Biochemist: This site on the Pyridoxamine 5'-phosphate oxidase N-terminal domain-containing protein from Bacillales mixes charged loops with aromatic and aliphatic side chains. How can a minibinder cover the oily parts while satisfying the polar ones?

The target is: MSEVVTQLSDSLYSLLQSETYVLLNTVDQESGGPTSSAISWVYAVDPSKLRLALDHRSRLVGNLKANPRATVTVFGQDTIYAINGRASVVQDPLDGVPFNMCCFDIQIDAVRNALFYGAQLVSPPEYAKVYDQRAADMLDRQVFEAMKKA

The starting 65-residue binder is: GEEYKKYDQKDLIENKVILFRIVYEAKEKGIKKSIDEIIDEFVAEAGDNVVLTRSELEESIRKMQ

The predicted pose of the binder on its target:
């Protein structure tokens, strides 16, 4: 018995209610191979749906439009989650931000523990913004507000 | 087209944060800057990492002002 989990647990849902750096894995439209990129403009709309925003010139936008299959890899408190789903455009361009961005939903079709049995994360990765922290936080706030209204 | 060249998300984020900070700080301090002045400061700071086009910079600045 290995039932496919299609909804975020309460803890994972809560983690994705605030800015969290995740990996977005997409299929590269040029090579056909997997890609991995860190993003932070992502949150869970509800337990079965993620929302994210990307600059319109990002390779990730082209990849998702060409192949909607994606994985969002999340480093939780003591494990790693792989959230599989299919992307669709919610708003392009995203209103309410000063940059040209594309907003996607990812409809979750699987949530998996990506860490093998017998292992635990001891210290999940931490990130620091190396630019002006205040300006970066203010831009983040505008982007998240725009996504929530999309 | 060349104007729709795709970039890594990290390079696009850096450009956005720098531009946003320049405009935000000017507004917070009550300093009026022209679009040209803002772009000059952005290019000086971003250096070789400029990936936003002048047209994109102008459009974003107008939206922020």
């Amino acid at each position: 018995m290995s039932e496919v989990v299609t909804q975020l647990s309460d803890s994972l849902y809560s983690l994705l209610q605030s800015e969290t750096y995740v990996l977005l894995n997409t299929v590269d439209q040029e090579s056909g191979g997997p890609t991995s990129s860190a993003i932070s403009w992502v949150y869970a709309v509800d337990p079965s749906k993620l929302r994210l925003a990307l600059d319109h010139r990002s390779r990730l936008v082209g990849n998702l439009k060409a192949n909607p299959r994606a994985t969002v890899t999340v480093f939780g408190q003591d494990t790693i989650y792989a959230i599989n789903g299919r992307a669709s455009v919610v708003q392009d361009p995203l209103d309410g931000v000063p940059f040209n961005m594309c907003c996607f939903d990812i409809q979750i079709d699987a949530v998996r523990n990506a860490l093998f049995y017998g292992a635990q994360l001891v210290s999940p990765p931490e990130y620091a913004k190396v630019y002006d922290q205040r300006a970066a936080d203010m831009l983040d706030r505008q982007v998240f507000e725009a996504m929530k209204k999309a | 087209g060349e104007e729709y060249k795709k970039y890594d998300q990290k390079d696009l984020i850096e450009n956005k944060v720098i531009l946003f900070r320049i405009v935000y700080e000017a507004k917070e301090k009550g300093i009026k800057k022209s679009i040209d002045e803002i772009i000059d400061e952005f290019v000086a700071e971003a250096g070789d990492n400029v990936v936003l086009t002048r047209s994109e910079l102008e459009e974003s600045i107008r939206k922020m002002q």

Structural biologist: Each round tests that by mutating the template, the best design so far. All structures and binding effects here are computed predictions, not laboratory measurements.

Biochemist: Take K6T with M64F. Binder K6 hydrogen-bonds to target Q29 and lies against R59; binder M64 touches target P98 and F99.

Structural biologist: The pair comes out far behind in the prediction. No reliable pose emerges, so neither mutation can be singled out.

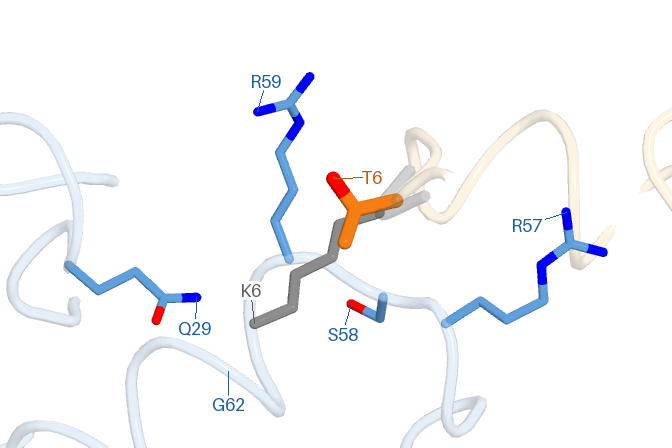
K6T near target Q29 and R59, with the old side chain gray, the new orange and target residues blue. Throughout, dashed lines are the polar contacts of just the one model drawn; the discussion ignores those that don't recur across predictions.

Biochemist: And K5Y with L12F? K5 only grazes target R57, while L12 rests on target D55, R57 and S58.

Structural biologist: Predicted binding is improved, and this becomes the template. Y5 spans target R57, V61 and G62; F12 keeps leucine's partners. Broader packing probably helps, though the credit is inseparable.

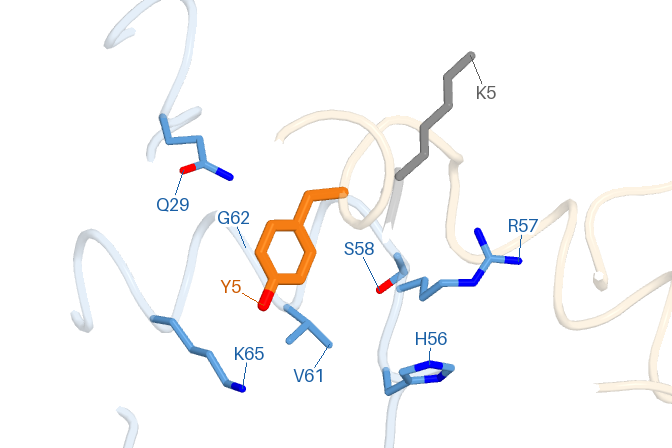
K5Y near target R57, V61 and G62, with the old binder overlaid on the new pose.

Biochemist: What about V51I? This loop valine's backbone hydrogen-bonds to target R57.

Structural biologist: Predicted binding is essentially unchanged, so valine stays. Isoleucine keeps that bond, which presumably depends little on the side chain.

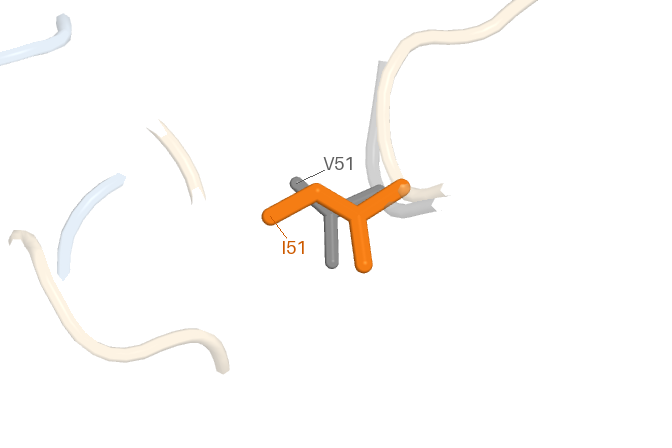
V51I, with no target residue close enough to draw.

Biochemist: K6H with F12K? K6 now just brushes target R57 and R59; F12 contacts target D55, R57 and S58.

Structural biologist: This is expected to be a much weaker binder, and its placement is uncertain. Lysine beside target R57 might be repelled, but K6H could also contribute.

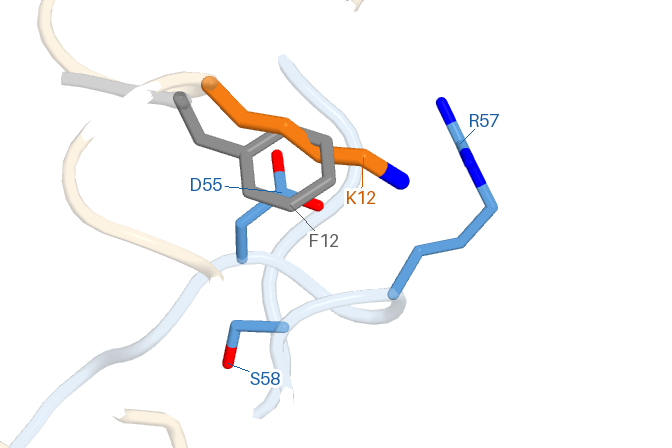
F12K overlaid on the earlier pose, near target D55, R57 and S58.

Biochemist: Suppose F12R replaces that same ring, alongside S60W. Binder S60 hydrogen-bonds to the target's P98 backbone and touches F99.

Structural biologist: The predicted effect is strongly negative. Without a dependable pose, charge repulsion and tryptophan crowding are only guesses.

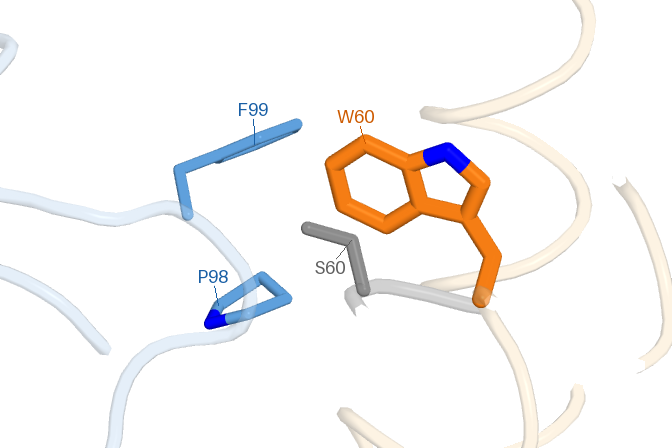
S60W beside target P98 and F99.

Biochemist: How about Q9N with V17Q, in helix 1? Q9 nestles among target L54, D55, S58 and L60, hydrogen-bonding to S58 and the D55 backbone. V17 touches target A136.

Structural biologist: Predicted binding is sharply reduced. The pose shifts, N9 has no lasting contact, and Q17 meets target Y131. Asparagine may be too short for glutamine's bonds, although its effect isn't isolated.

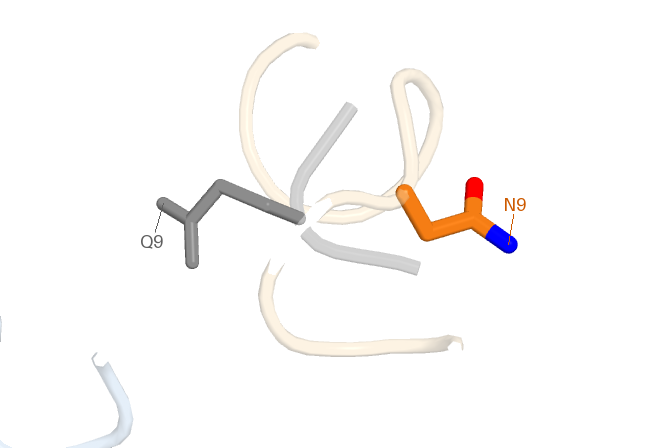
Q9N, with the old binder overlaid on the new pose and no target residue close enough to draw.

Biochemist: What does K16Y do? This helix 1 lysine forms a salt bridge with target D55 and leans on F99.

Structural biologist: It comes out far ahead in the prediction and joins the template. Tyrosine hydrogen-bonds to target D55, keeps F99, and adds W41, M101 and L139. Its ring likely fills a hydrophobic space while its hydroxyl satisfies the aspartate. Binder I18, R21 and E45 also gain contacts with target Y131.

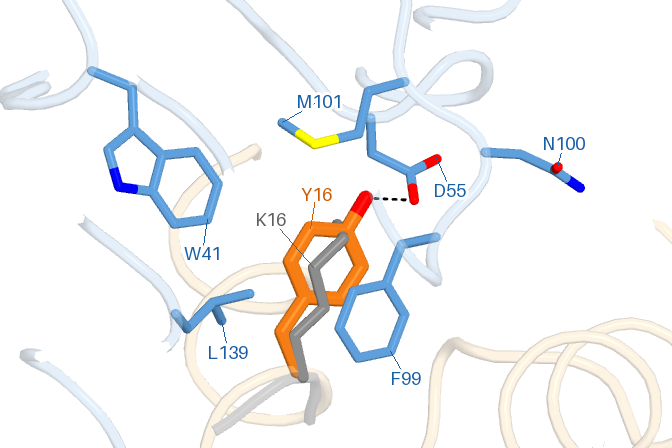
K16Y among target W41, D55, F99, M101 and L139.

Biochemist: One turn along, F20V? The ring touches target P98, A135, M138, L139 and Q142.

Structural biologist: It comes out about level in the prediction, and F20 stays. Valine reaches only target F99 and A135, while binder L52 picks up target F99. The contacts don't readily explain this tolerance.

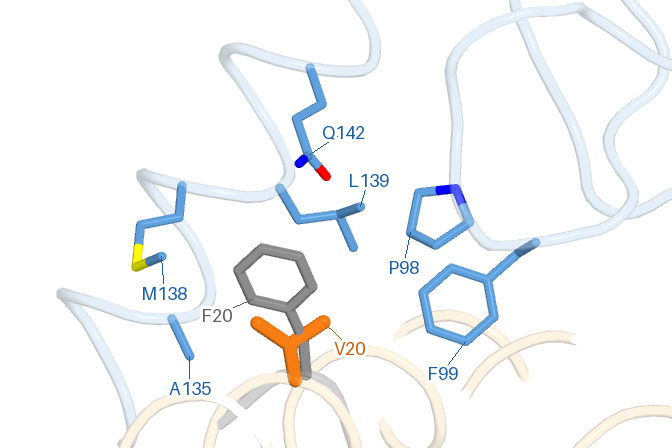
F20V near target P98, F99, A135, M138, L139 and Q142.

Biochemist: And I18L, where the helix 1 isoleucine rests against target Y131?

Structural biologist: The predicted effect is neutral, so the template holds. Leucine scarcely reaches Y131, and binder R21 and E45 lose their hydrogen bonds to it, suggesting these contacts contribute little.

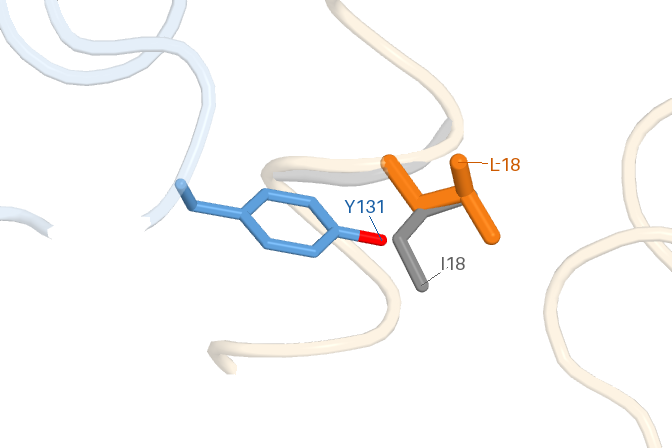
I18L beside target Y131.

Biochemist: What if I18V shortens that same neighbor of target Y131?

Structural biologist: It is predicted to bind about equally well and isn't kept. Valine makes no stable contact and the same bonds vanish, so this packing seems dispensable.

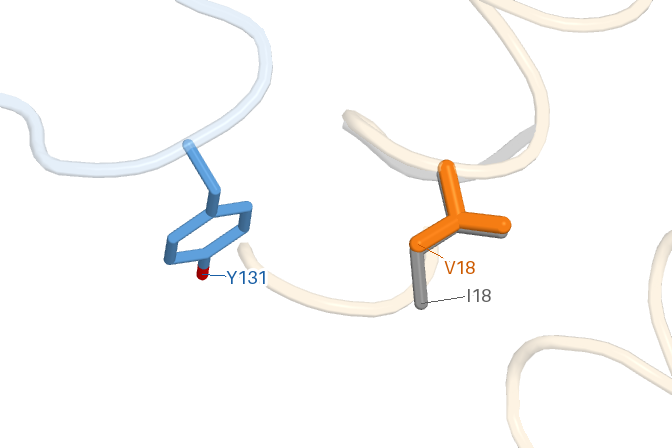
I18V beside target Y131.

Biochemist: Consider L52P with E56F. Loop residue L52 skims target D55, R57 and F99. Binder E56, in helix 3, hydrogen-bonds to target H56 and forms a salt bridge with R57.

Structural biologist: The variant is predicted to bind far worse, with no trustworthy pose. Proline may distort the loop, or losing the charge pair may matter.

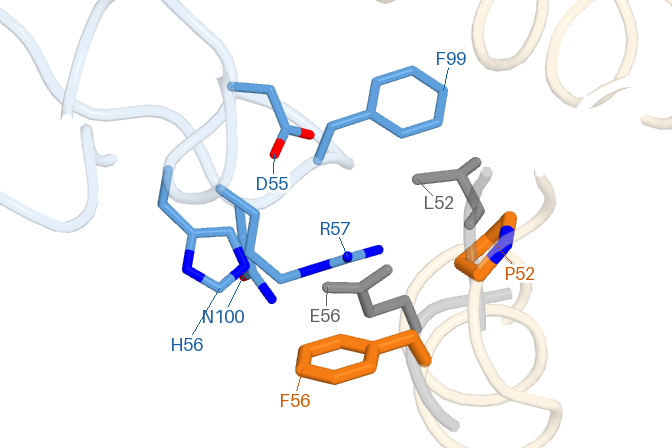
E56F and L52P overlaid on the earlier pose, near target H56, R57 and F99.

Biochemist: What about Y16L? Tyrosine bonds to target D55 amid W41, F99, M101 and L139.

Structural biologist: Predicted binding is greatly reduced. Leucine retains only target W41 and F99, apparently lacking both the reach and the polar tip this position favors.

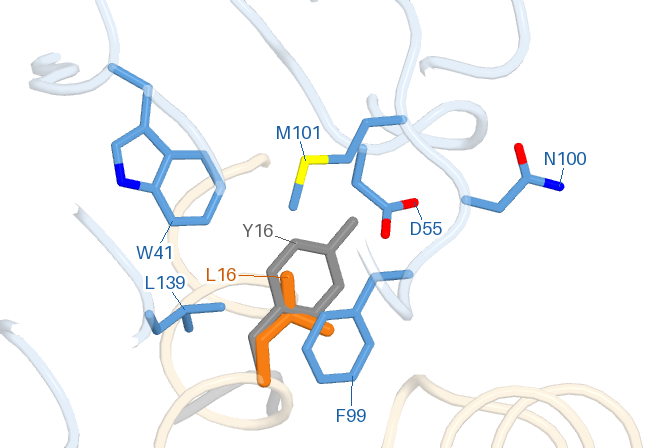
Y16L among target W41, D55, F99, M101 and L139.

Biochemist: And I18A, leaving a methyl where isoleucine meets target Y131?

Structural biologist: Predicted binding hardly changes, and I18 remains. Alanine has no persistent target contact, reinforcing the inference that this position is peripheral.

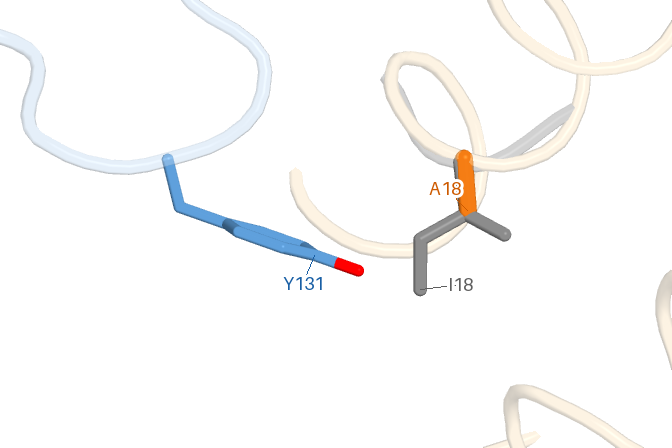
I18A beside target Y131.

Biochemist: In the binder's opening loop, Y4 lies against target H56 and R57. How does Y4E fare?

Structural biologist: It roughly ties the template in the prediction and isn't adopted. Glutamate only brushes target R57, so the ring's packing appears to matter little.

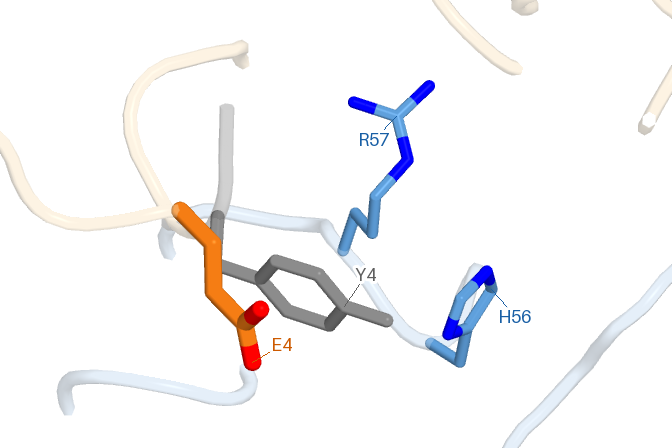
Y4E near target H56 and R57.

Biochemist: Q9W? Glutamine now touches target L54, S58 and L60, still bonding to S58 and the D55 backbone.

Structural biologist: That is expected to be a weaker binder. Tryptophan contacts target I39, W41, L54, D55 and L60, but both hydrogen bonds disappear, and binder Y16 loses target L139. Bulk seems a poor substitute for well-placed polar bonds.

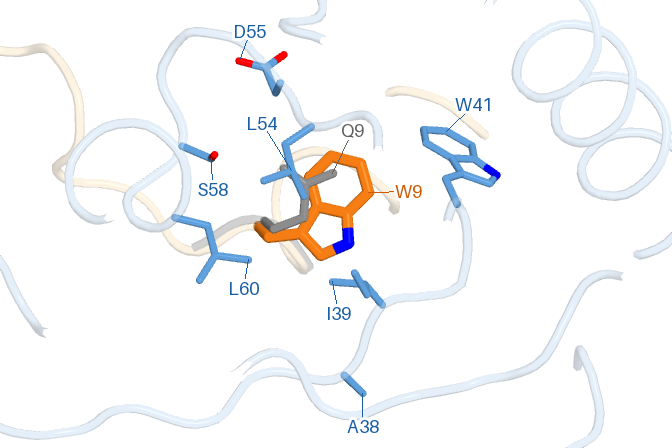
Q9W among target I39, W41, L54, D55, S58 and L60.

Biochemist: And Y16Q with F20Q? Y16 links target D55 with W41, F99, M101 and L139; F20 covers target P98 and the helix around M138.

Structural biologist: Together they come out far behind in the prediction. Q16 bonds to target D55 and touches F99 but loses the other three partners. Q20 touches target M138 and L139 and bonds to Q142. Lost hydrophobic coverage is a plausible cause, though neither mutation is isolated.

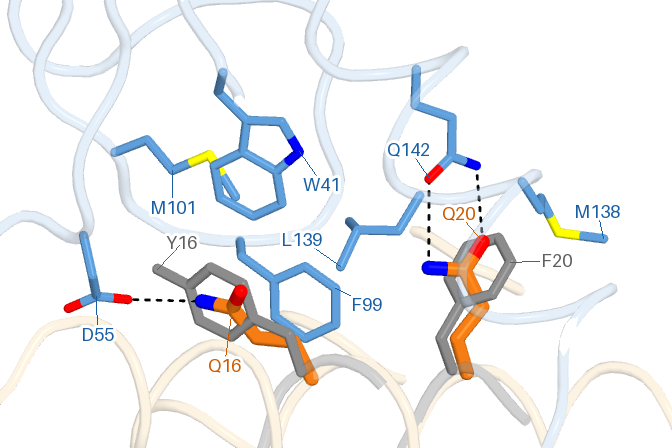
F20Q and Y16Q near target D55, F99, M138, L139 and Q142.

Biochemist: Which design is best overall?

Structural biologist: The template carrying K5Y, L12F and K16Y, predicted to bind far better than the start, with a confidently modelled interface: GEEYYKYDQKDFIENYVILFRIVYEAKEKGIKKSIDEIIDEFVAEAGDNVVLTRSELEESIRKMQ

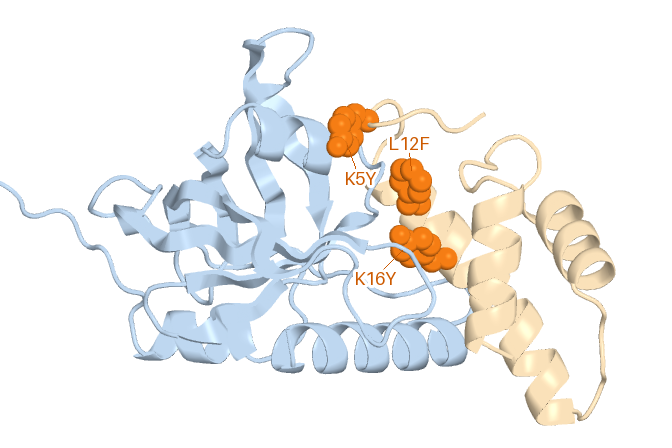
The final complex, with the target pale blue, the binder pale orange and side chains differing from the start as orange spheres.

Biochemist: So what does this target want?

Structural biologist: The predictions most clearly favor tyrosine at binder position 16, combining hydrophobic packing with a hydrogen bond to target D55, and glutamine at 9, bonding to target S58 and the D55 backbone. Aromatics at binder positions 5 and 12 are favored as a pair. Position 18 accepts various aliphatic side chains, and Y4E, F20V and V51I are each tolerated.

They argue against leucine or lysine at 16 and tryptophan at 9. More tentatively, since these mutations come in pairs, avoid positive charge at 12, shortening Q9, glutamines at both 16 and 20, and new aromatics at binder positions 56, 60 and 64.